User: A tyrosine near the C-terminus of my target, an esterase from Gammaproteobacteria, sits where a loop and a strand of a 70-residue minibinder meet it.

The target sequence is: MIWKRKITLEALNAMGEGNMVGLLDIRFEHIGDDTLEATMPVDSRTKQPFGLLHGGASVVLAESIGSVAGLFMYRR

The starting binder is: MRTLRARLQVVRPPEDDDDPAEATVTLEDGIQQVVDAVVRVVDPLLGIVIDLRQSPDGRTATVTIRRTRR

How do they fit together?

Advisor: That tyrosine is the target's Tyr74. The binder's first strand pairs with the target backbone from Asp34 to Val42, while its other strands cover the target's helix. All structures and binding outcomes here are computed estimates, and none has been measured. Each round applies swaps to the baseline, the best design so far.

User: Round one makes A6Q, R7V and D17V. Is binding stronger or weaker?

Advisor: In the first strand, Ala6 pairs with target Ala38 and touches Leu61, while Arg7 forms a salt bridge with target Glu37. Loop residue Asp17 grazes target Tyr74 and Arg75. Predicted binding is much weaker, so the baseline stays. The variant cannot be placed reliably. Crowding at position 6 or losing the charge pair could be responsible.

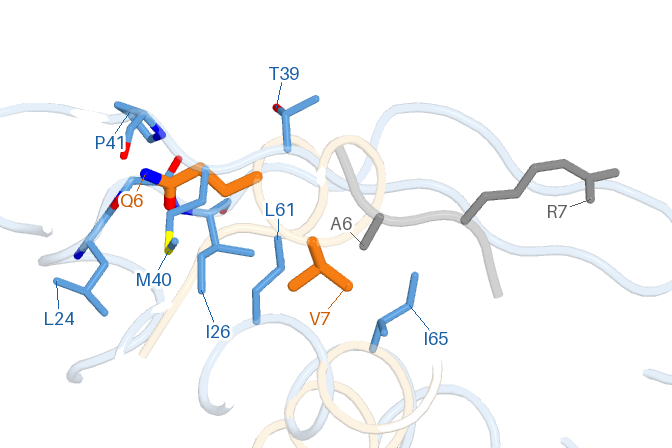
A6Q and R7V are overlaid on the earlier pose near target Thr39, Met40 and Leu61, with old side chains gray, new ones orange and target residues blue. Throughout, dashed lines are the polar contacts of just the one model drawn; the text follows the consensus of the predictions, so the two can differ.

User: Are R2E, L27F and R67K favourable together?

Advisor: Loop residue Arg2 pairs with target Val42, second-strand Leu27 grazes target Ser58 and Leu61, and fifth-strand Arg67 lies against target Tyr74 and Arg76. They are predicted to be favourable, and all enter the baseline. Glu2 keeps the pairing, Phe27 remains peripheral, and Lys67 stops packing against target Arg76 but still bonds to its backbone. Binder Ile31 gains target Val42 and Leu53. Less positive charge may help, though no swap is isolated.

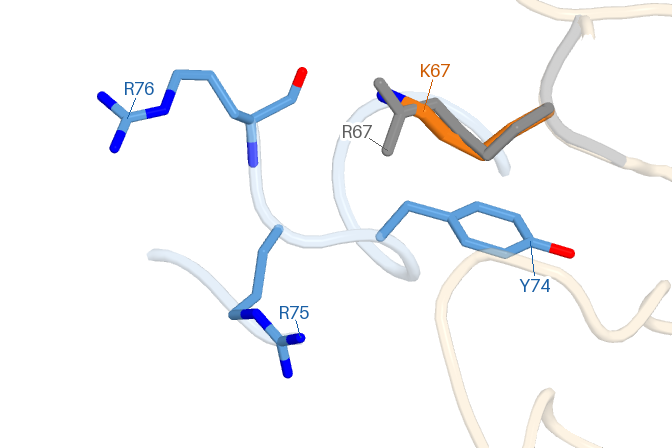
R67K is shown beside target Tyr74, Arg75 and Arg76.

User: With L8Y, Q9R and I48E, is the complex more or less stable?

Advisor: In the first strand, Leu8 touches target Ile65 and Ala69, and Gln9 hydrogen-bonds to target Asp34. Fourth-strand Ile48 touches target Ser67. The complex is modelled as about equally stable, so the baseline stays. In a shifted pose, Tyr8 also reaches target Gly66 and Met73, Arg9 forms a salt bridge with target Asp34, and Glu48 has no lasting contact. Gains and losses may cancel.

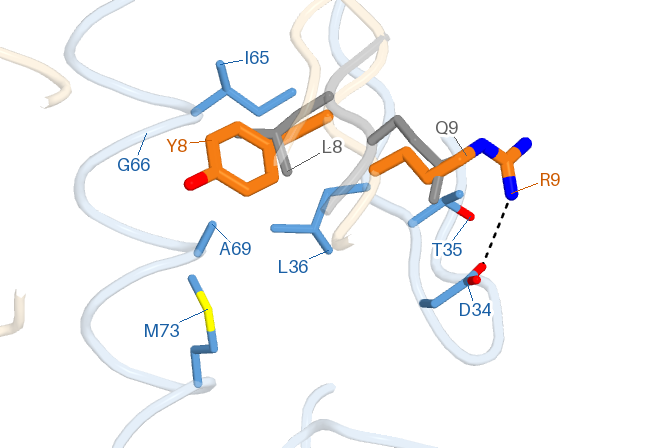
L8Y and Q9R appear with target Asp34, Ile65, Ala69 and Met73.

User: Which word fits binding after I48L alone, stronger or weaker?

Advisor: Binder Ile48 rests against Ser67 on the target helix. Predicted binding is stronger, and the swap is kept. Leu48 reaches target Gly70 and Tyr74, while binder Lys67 gains a hydrogen bond to the backbone of target Arg75. Glycine leaves a hollow on a helix surface, and leucine, branching farther out than isoleucine, probably fills it better.

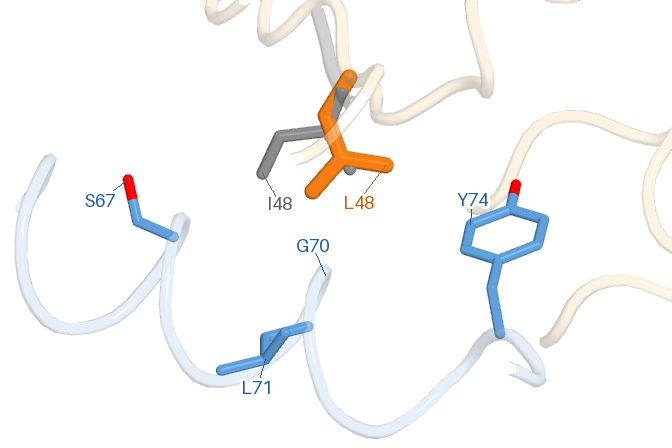
I48L faces target Ser67, Gly70, Leu71 and Tyr74.

User: Is I31R a favourable change?

Advisor: Loop residue Ile31 lies against target Val42 and Leu53. The prediction is unfavourable, so Ile31 stays. Arg31 finds no lasting partner, and binder Gln33 loses its hydrogen bond to target Ser58. A charged side chain seems a poor match for this nonpolar patch.

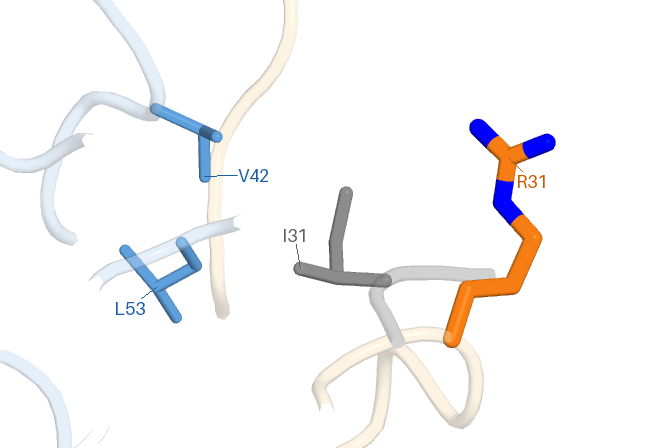
I31R is shown near target Val42 and Leu53.

User: If I31R goes in with Q33P and A37I, does stability rise or fall?

Advisor: Besides Ile31 on that patch, the loop has Gln33 touching target Leu53 and bonding to Ser58, and Ala37 grazing target Val59. Computed stability falls, and nothing is kept. Pro33 touches target Leu53 and Gly55, and Ile37 settles against target Val59, but Arg31 is again unengaged. The added packing apparently cannot repay the lost contacts.

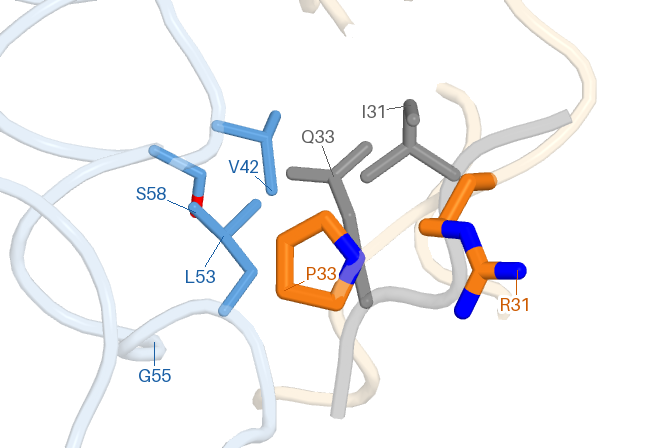
Q33P and I31R appear with target Val42, Leu53, Gly55 and Ser58.

User: And Q33P and A37I with I50L: stronger or weaker?

Advisor: Gln33 and Ala37 start as before, and fourth-strand Ile50 touches target Ser67. Binding is predicted to be weaker, leaving the baseline unchanged. Pro33 and Ile37 repeat their new contacts and Leu50 adds target Gly66, but binder Leu48 loses target Tyr74 and binder Ile65 loses target Gly70. Disturbed helix packing or proline's inability to donate a hydrogen bond could explain it.

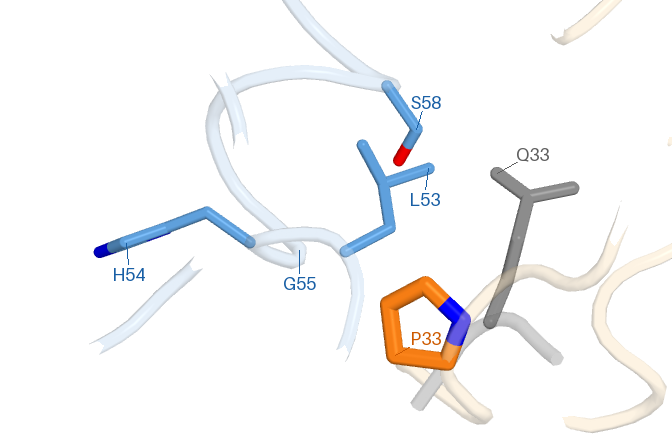
Q33P sits beside target Leu53, His54, Gly55 and Ser58.

User: Would E2K, D19S and R66K be favourable?

Advisor: Loop residues Glu2 and Asp19 bond through their backbones to target Val42 and Tyr74 respectively, and fifth-strand Arg66 grazes that tyrosine. The set is predicted to be unfavourable and is dropped. Those contacts all persist, so they don't explain the result. Charge might, since both E2K and D19S make the binder more positive.

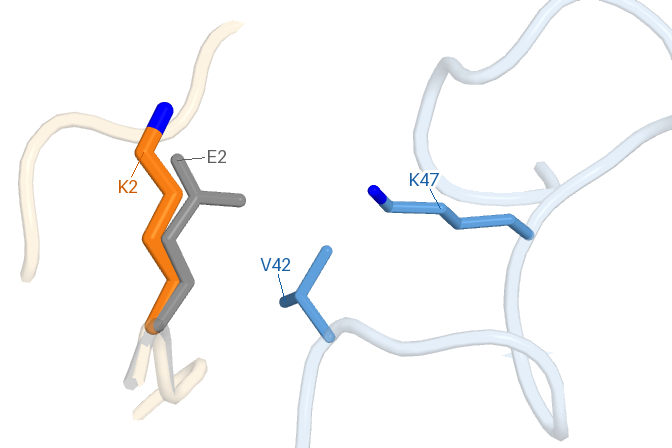
E2K is shown with target Val42 and Lys47.

User: Do E2D, P14A and L48R make the complex more or less stable?

Advisor: Glu2 pairs with target Val42, loop residue Pro14 touches target Met73 and Tyr74, and Leu48 covers target Gly70 and Tyr74. The modelled complex is far less stable, so the baseline holds. Asp2 keeps its pairing, but Ala14 loses target Met73 and Arg48 loses target Gly70. Binder Glu28 also approaches the like-charged target Glu37. Thinner packing and repulsion may both contribute.

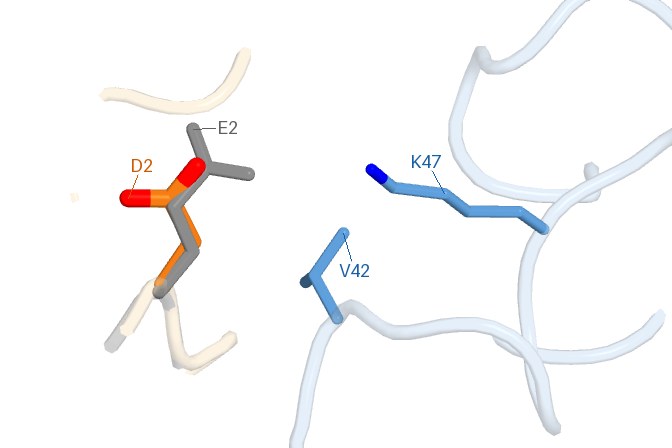
E2D is shown with target Val42 and Lys47.

User: Is binding stronger or weaker with L4Q, R7S and V10A?

Advisor: All lie in the first strand: Leu4 touches target Leu61, Arg7 meets target Thr35 and Glu37, and Val10 touches target Ile2, Asp34 and Met73. Expected binding is much weaker, and none is kept. Backbone pairing survives and Gln4 touches target Leu53 and Leu61, but Ser7 loses the salt bridge and Ala10 packs only against target Ile2. The missing charge pair and a polar group in a nonpolar spot are plausible causes.

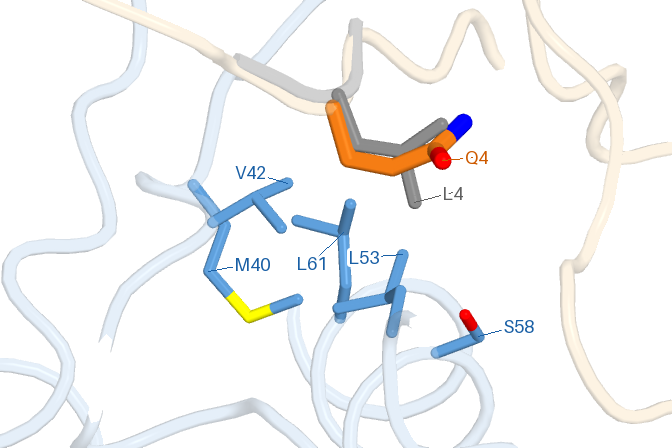
L4Q appears among target Met40, Leu53, Ser58 and Leu61.

User: Do R7L, Q9E and V11L favour binding?

Advisor: On that same strand, Arg7 bridges to target Glu37, Gln9 bonds to target Asp34, and Val11 has no lasting contact. The prediction is strongly unfavourable, so the baseline stands. No dependable pose emerges. Removing a positive charge and adding a negative one probably suits this acidic target edge badly.

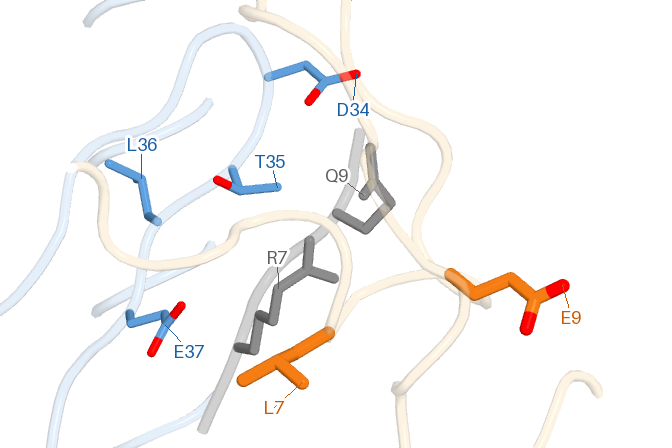
R7L and Q9E are overlaid on the earlier pose beside target Asp34, Thr35 and Glu37.

User: If L48D goes in alone, is the complex more or less stable?

Advisor: Leu48 covers target Gly70 and Tyr74. The complex is predicted to be far less stable, so leucine stays. Asp48 only grazes target Leu71. A short, charged side chain likely leaves the hollow unfilled and is costly to shield from water. Glutamate here accompanies an even outcome in round three, but against isoleucine, with other swaps and a shifted pose.

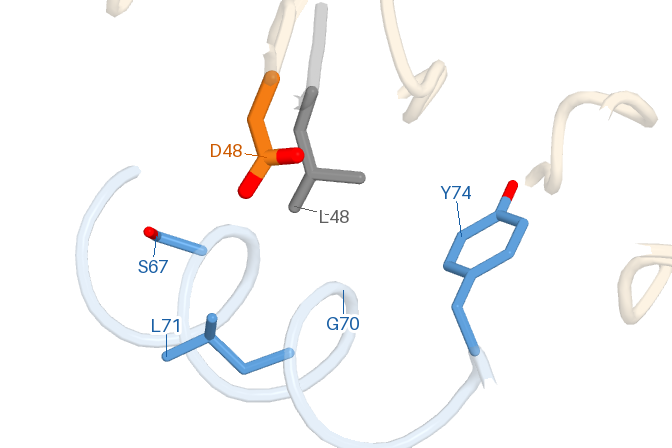
L48D faces target Ser67, Gly70, Leu71 and Tyr74.

User: What about V10S, Q32D and K67V: stronger or weaker?

Advisor: Val10 touches target Ile2, Asp34 and Met73, and loop residue Gln32 grazes target Leu52 and Leu53. Lys67 touches target Tyr74 and bonds to the backbones of target Arg75 and Arg76. Predicted binding is stronger, and all join the baseline. Ser10 keeps target Ile2 and the Asp34 pairing, Asp32 rests on target Leu52, and Val67 retains only the tyrosine. Binder Met1 gains target Pro41, while Ile31 moves to target Ser58. This round alone cannot apportion credit.

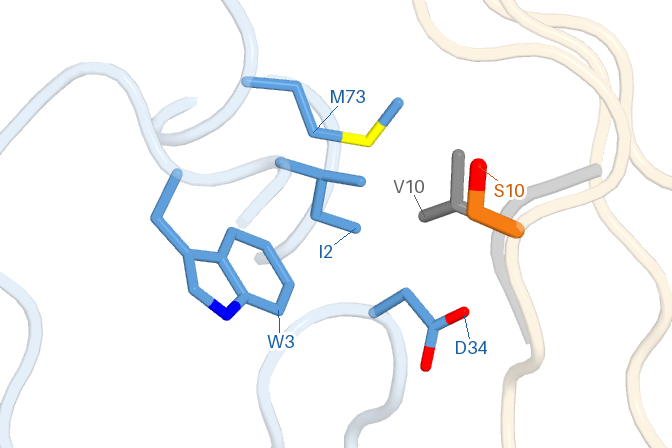
V10S is shown with target Ile2, Trp3, Asp34 and Met73.

User: Is the reversal S10V favourable by itself?

Advisor: Ser10 touches target Ile2 and pairs with Asp34. The reversal is computed to be unfavourable, so serine stays. Val10 regains packing against target Asp34 and Met73, while binder Met1 loses target Pro41. The local contacts don't explain this, though a small polar residue may sit more comfortably beside the aspartate.

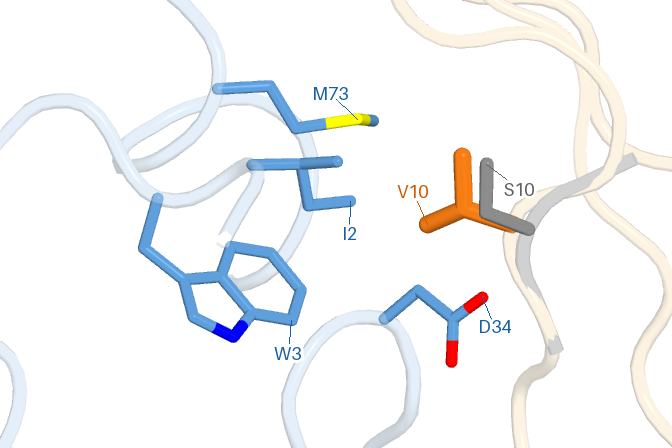
S10V is shown with target Ile2, Trp3, Asp34 and Met73.

User: Does V67K leave the complex more or less stable?

Advisor: Val67 lies against target Tyr74. The modelled complex is less stable, so valine stays. Lys67 keeps the tyrosine but brings its positive charge close to target Arg76. Repulsion is a likely reason, and valine supplies the packing without it.

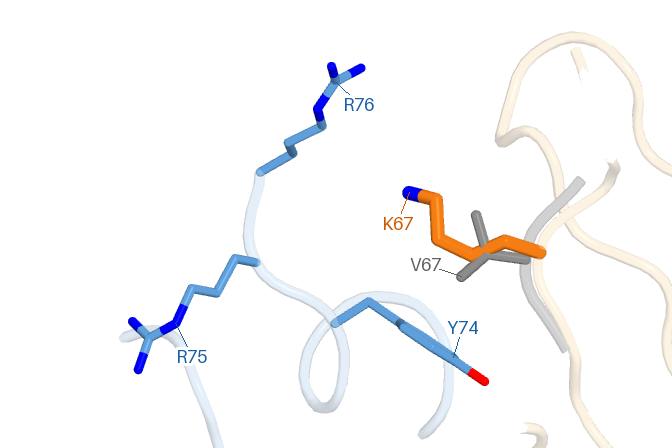
V67K appears beside target Tyr74, Arg75 and Arg76.

User: With S10V, Q33P and I50L, is binding stronger or weaker?

Advisor: Ser10 meets target Ile2 and Asp34, Gln33 now bonds to the backbone of target Gly55, and Ile50 touches target Ser67. Predicted binding is much weaker, and the swaps are dropped. The pose shifts: Val10 regains target Met73, but Pro33 and Leu50 have no lasting contacts. The loss exceeds that from S10V alone, suggesting that Q33P, I50L or both add harm.

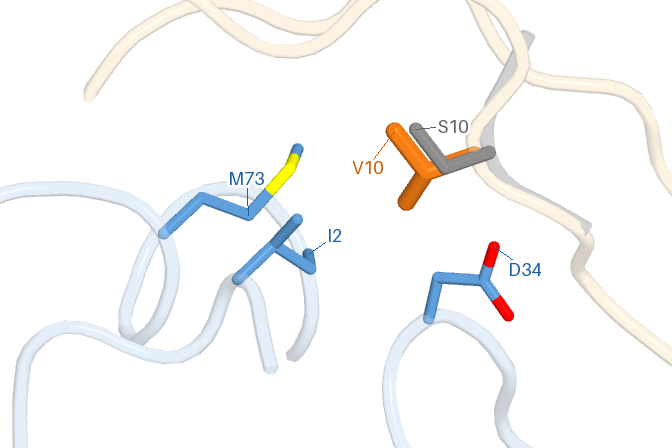
S10V appears with target Ile2, Asp34 and Met73.

User: Which design comes out best, and what does this target want?

Advisor: The best carries R2E, V10S, L27F, Q32D, I48L and R67V. It has a confidently modelled interface and is predicted to bind far better than the start.

Its sequence is: METLRARLQSVRPPEDDDDPAEATVTFEDGIDQVVDAVVRVVDPLLGLVIDLRQSPDGRTATVTIRVTRR

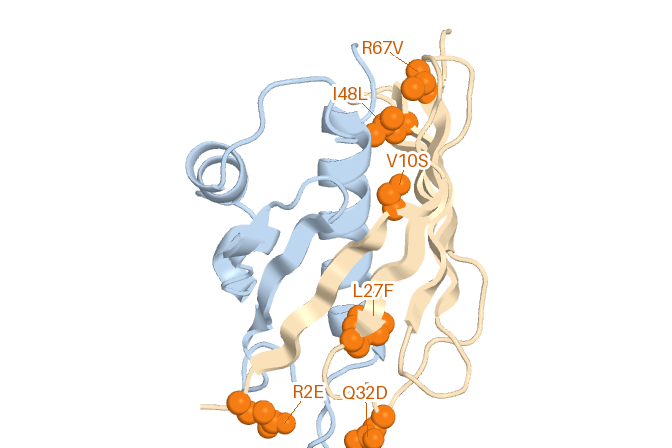
The whole final complex shows the target in pale blue and the binder in pale orange, with side chains changed from the start as orange spheres.

The predictions favour a first strand paired with the target's edge, with nonpolar Leu4, Ala6 and Leu8 facing the target helix and Arg5 and Arg7 meeting its acidic strand residues. Every variant lacking Arg7 fares much worse, although each includes other swaps.

Single swaps give the clearest predicted preferences: leucine at binder position 48 over target Gly70, serine rather than valine at 10, uncharged valine rather than lysine at 67 against target Tyr74, and isoleucine rather than arginine at 31. Combined swaps tentatively support keeping binder Glu2, Pro14, Gln33 and Ile50.

The predictions argue against putting charge on the nonpolar patches, making the first strand acidic beside target Asp34 and Glu37, or bringing positive charge near the target's arginine tail.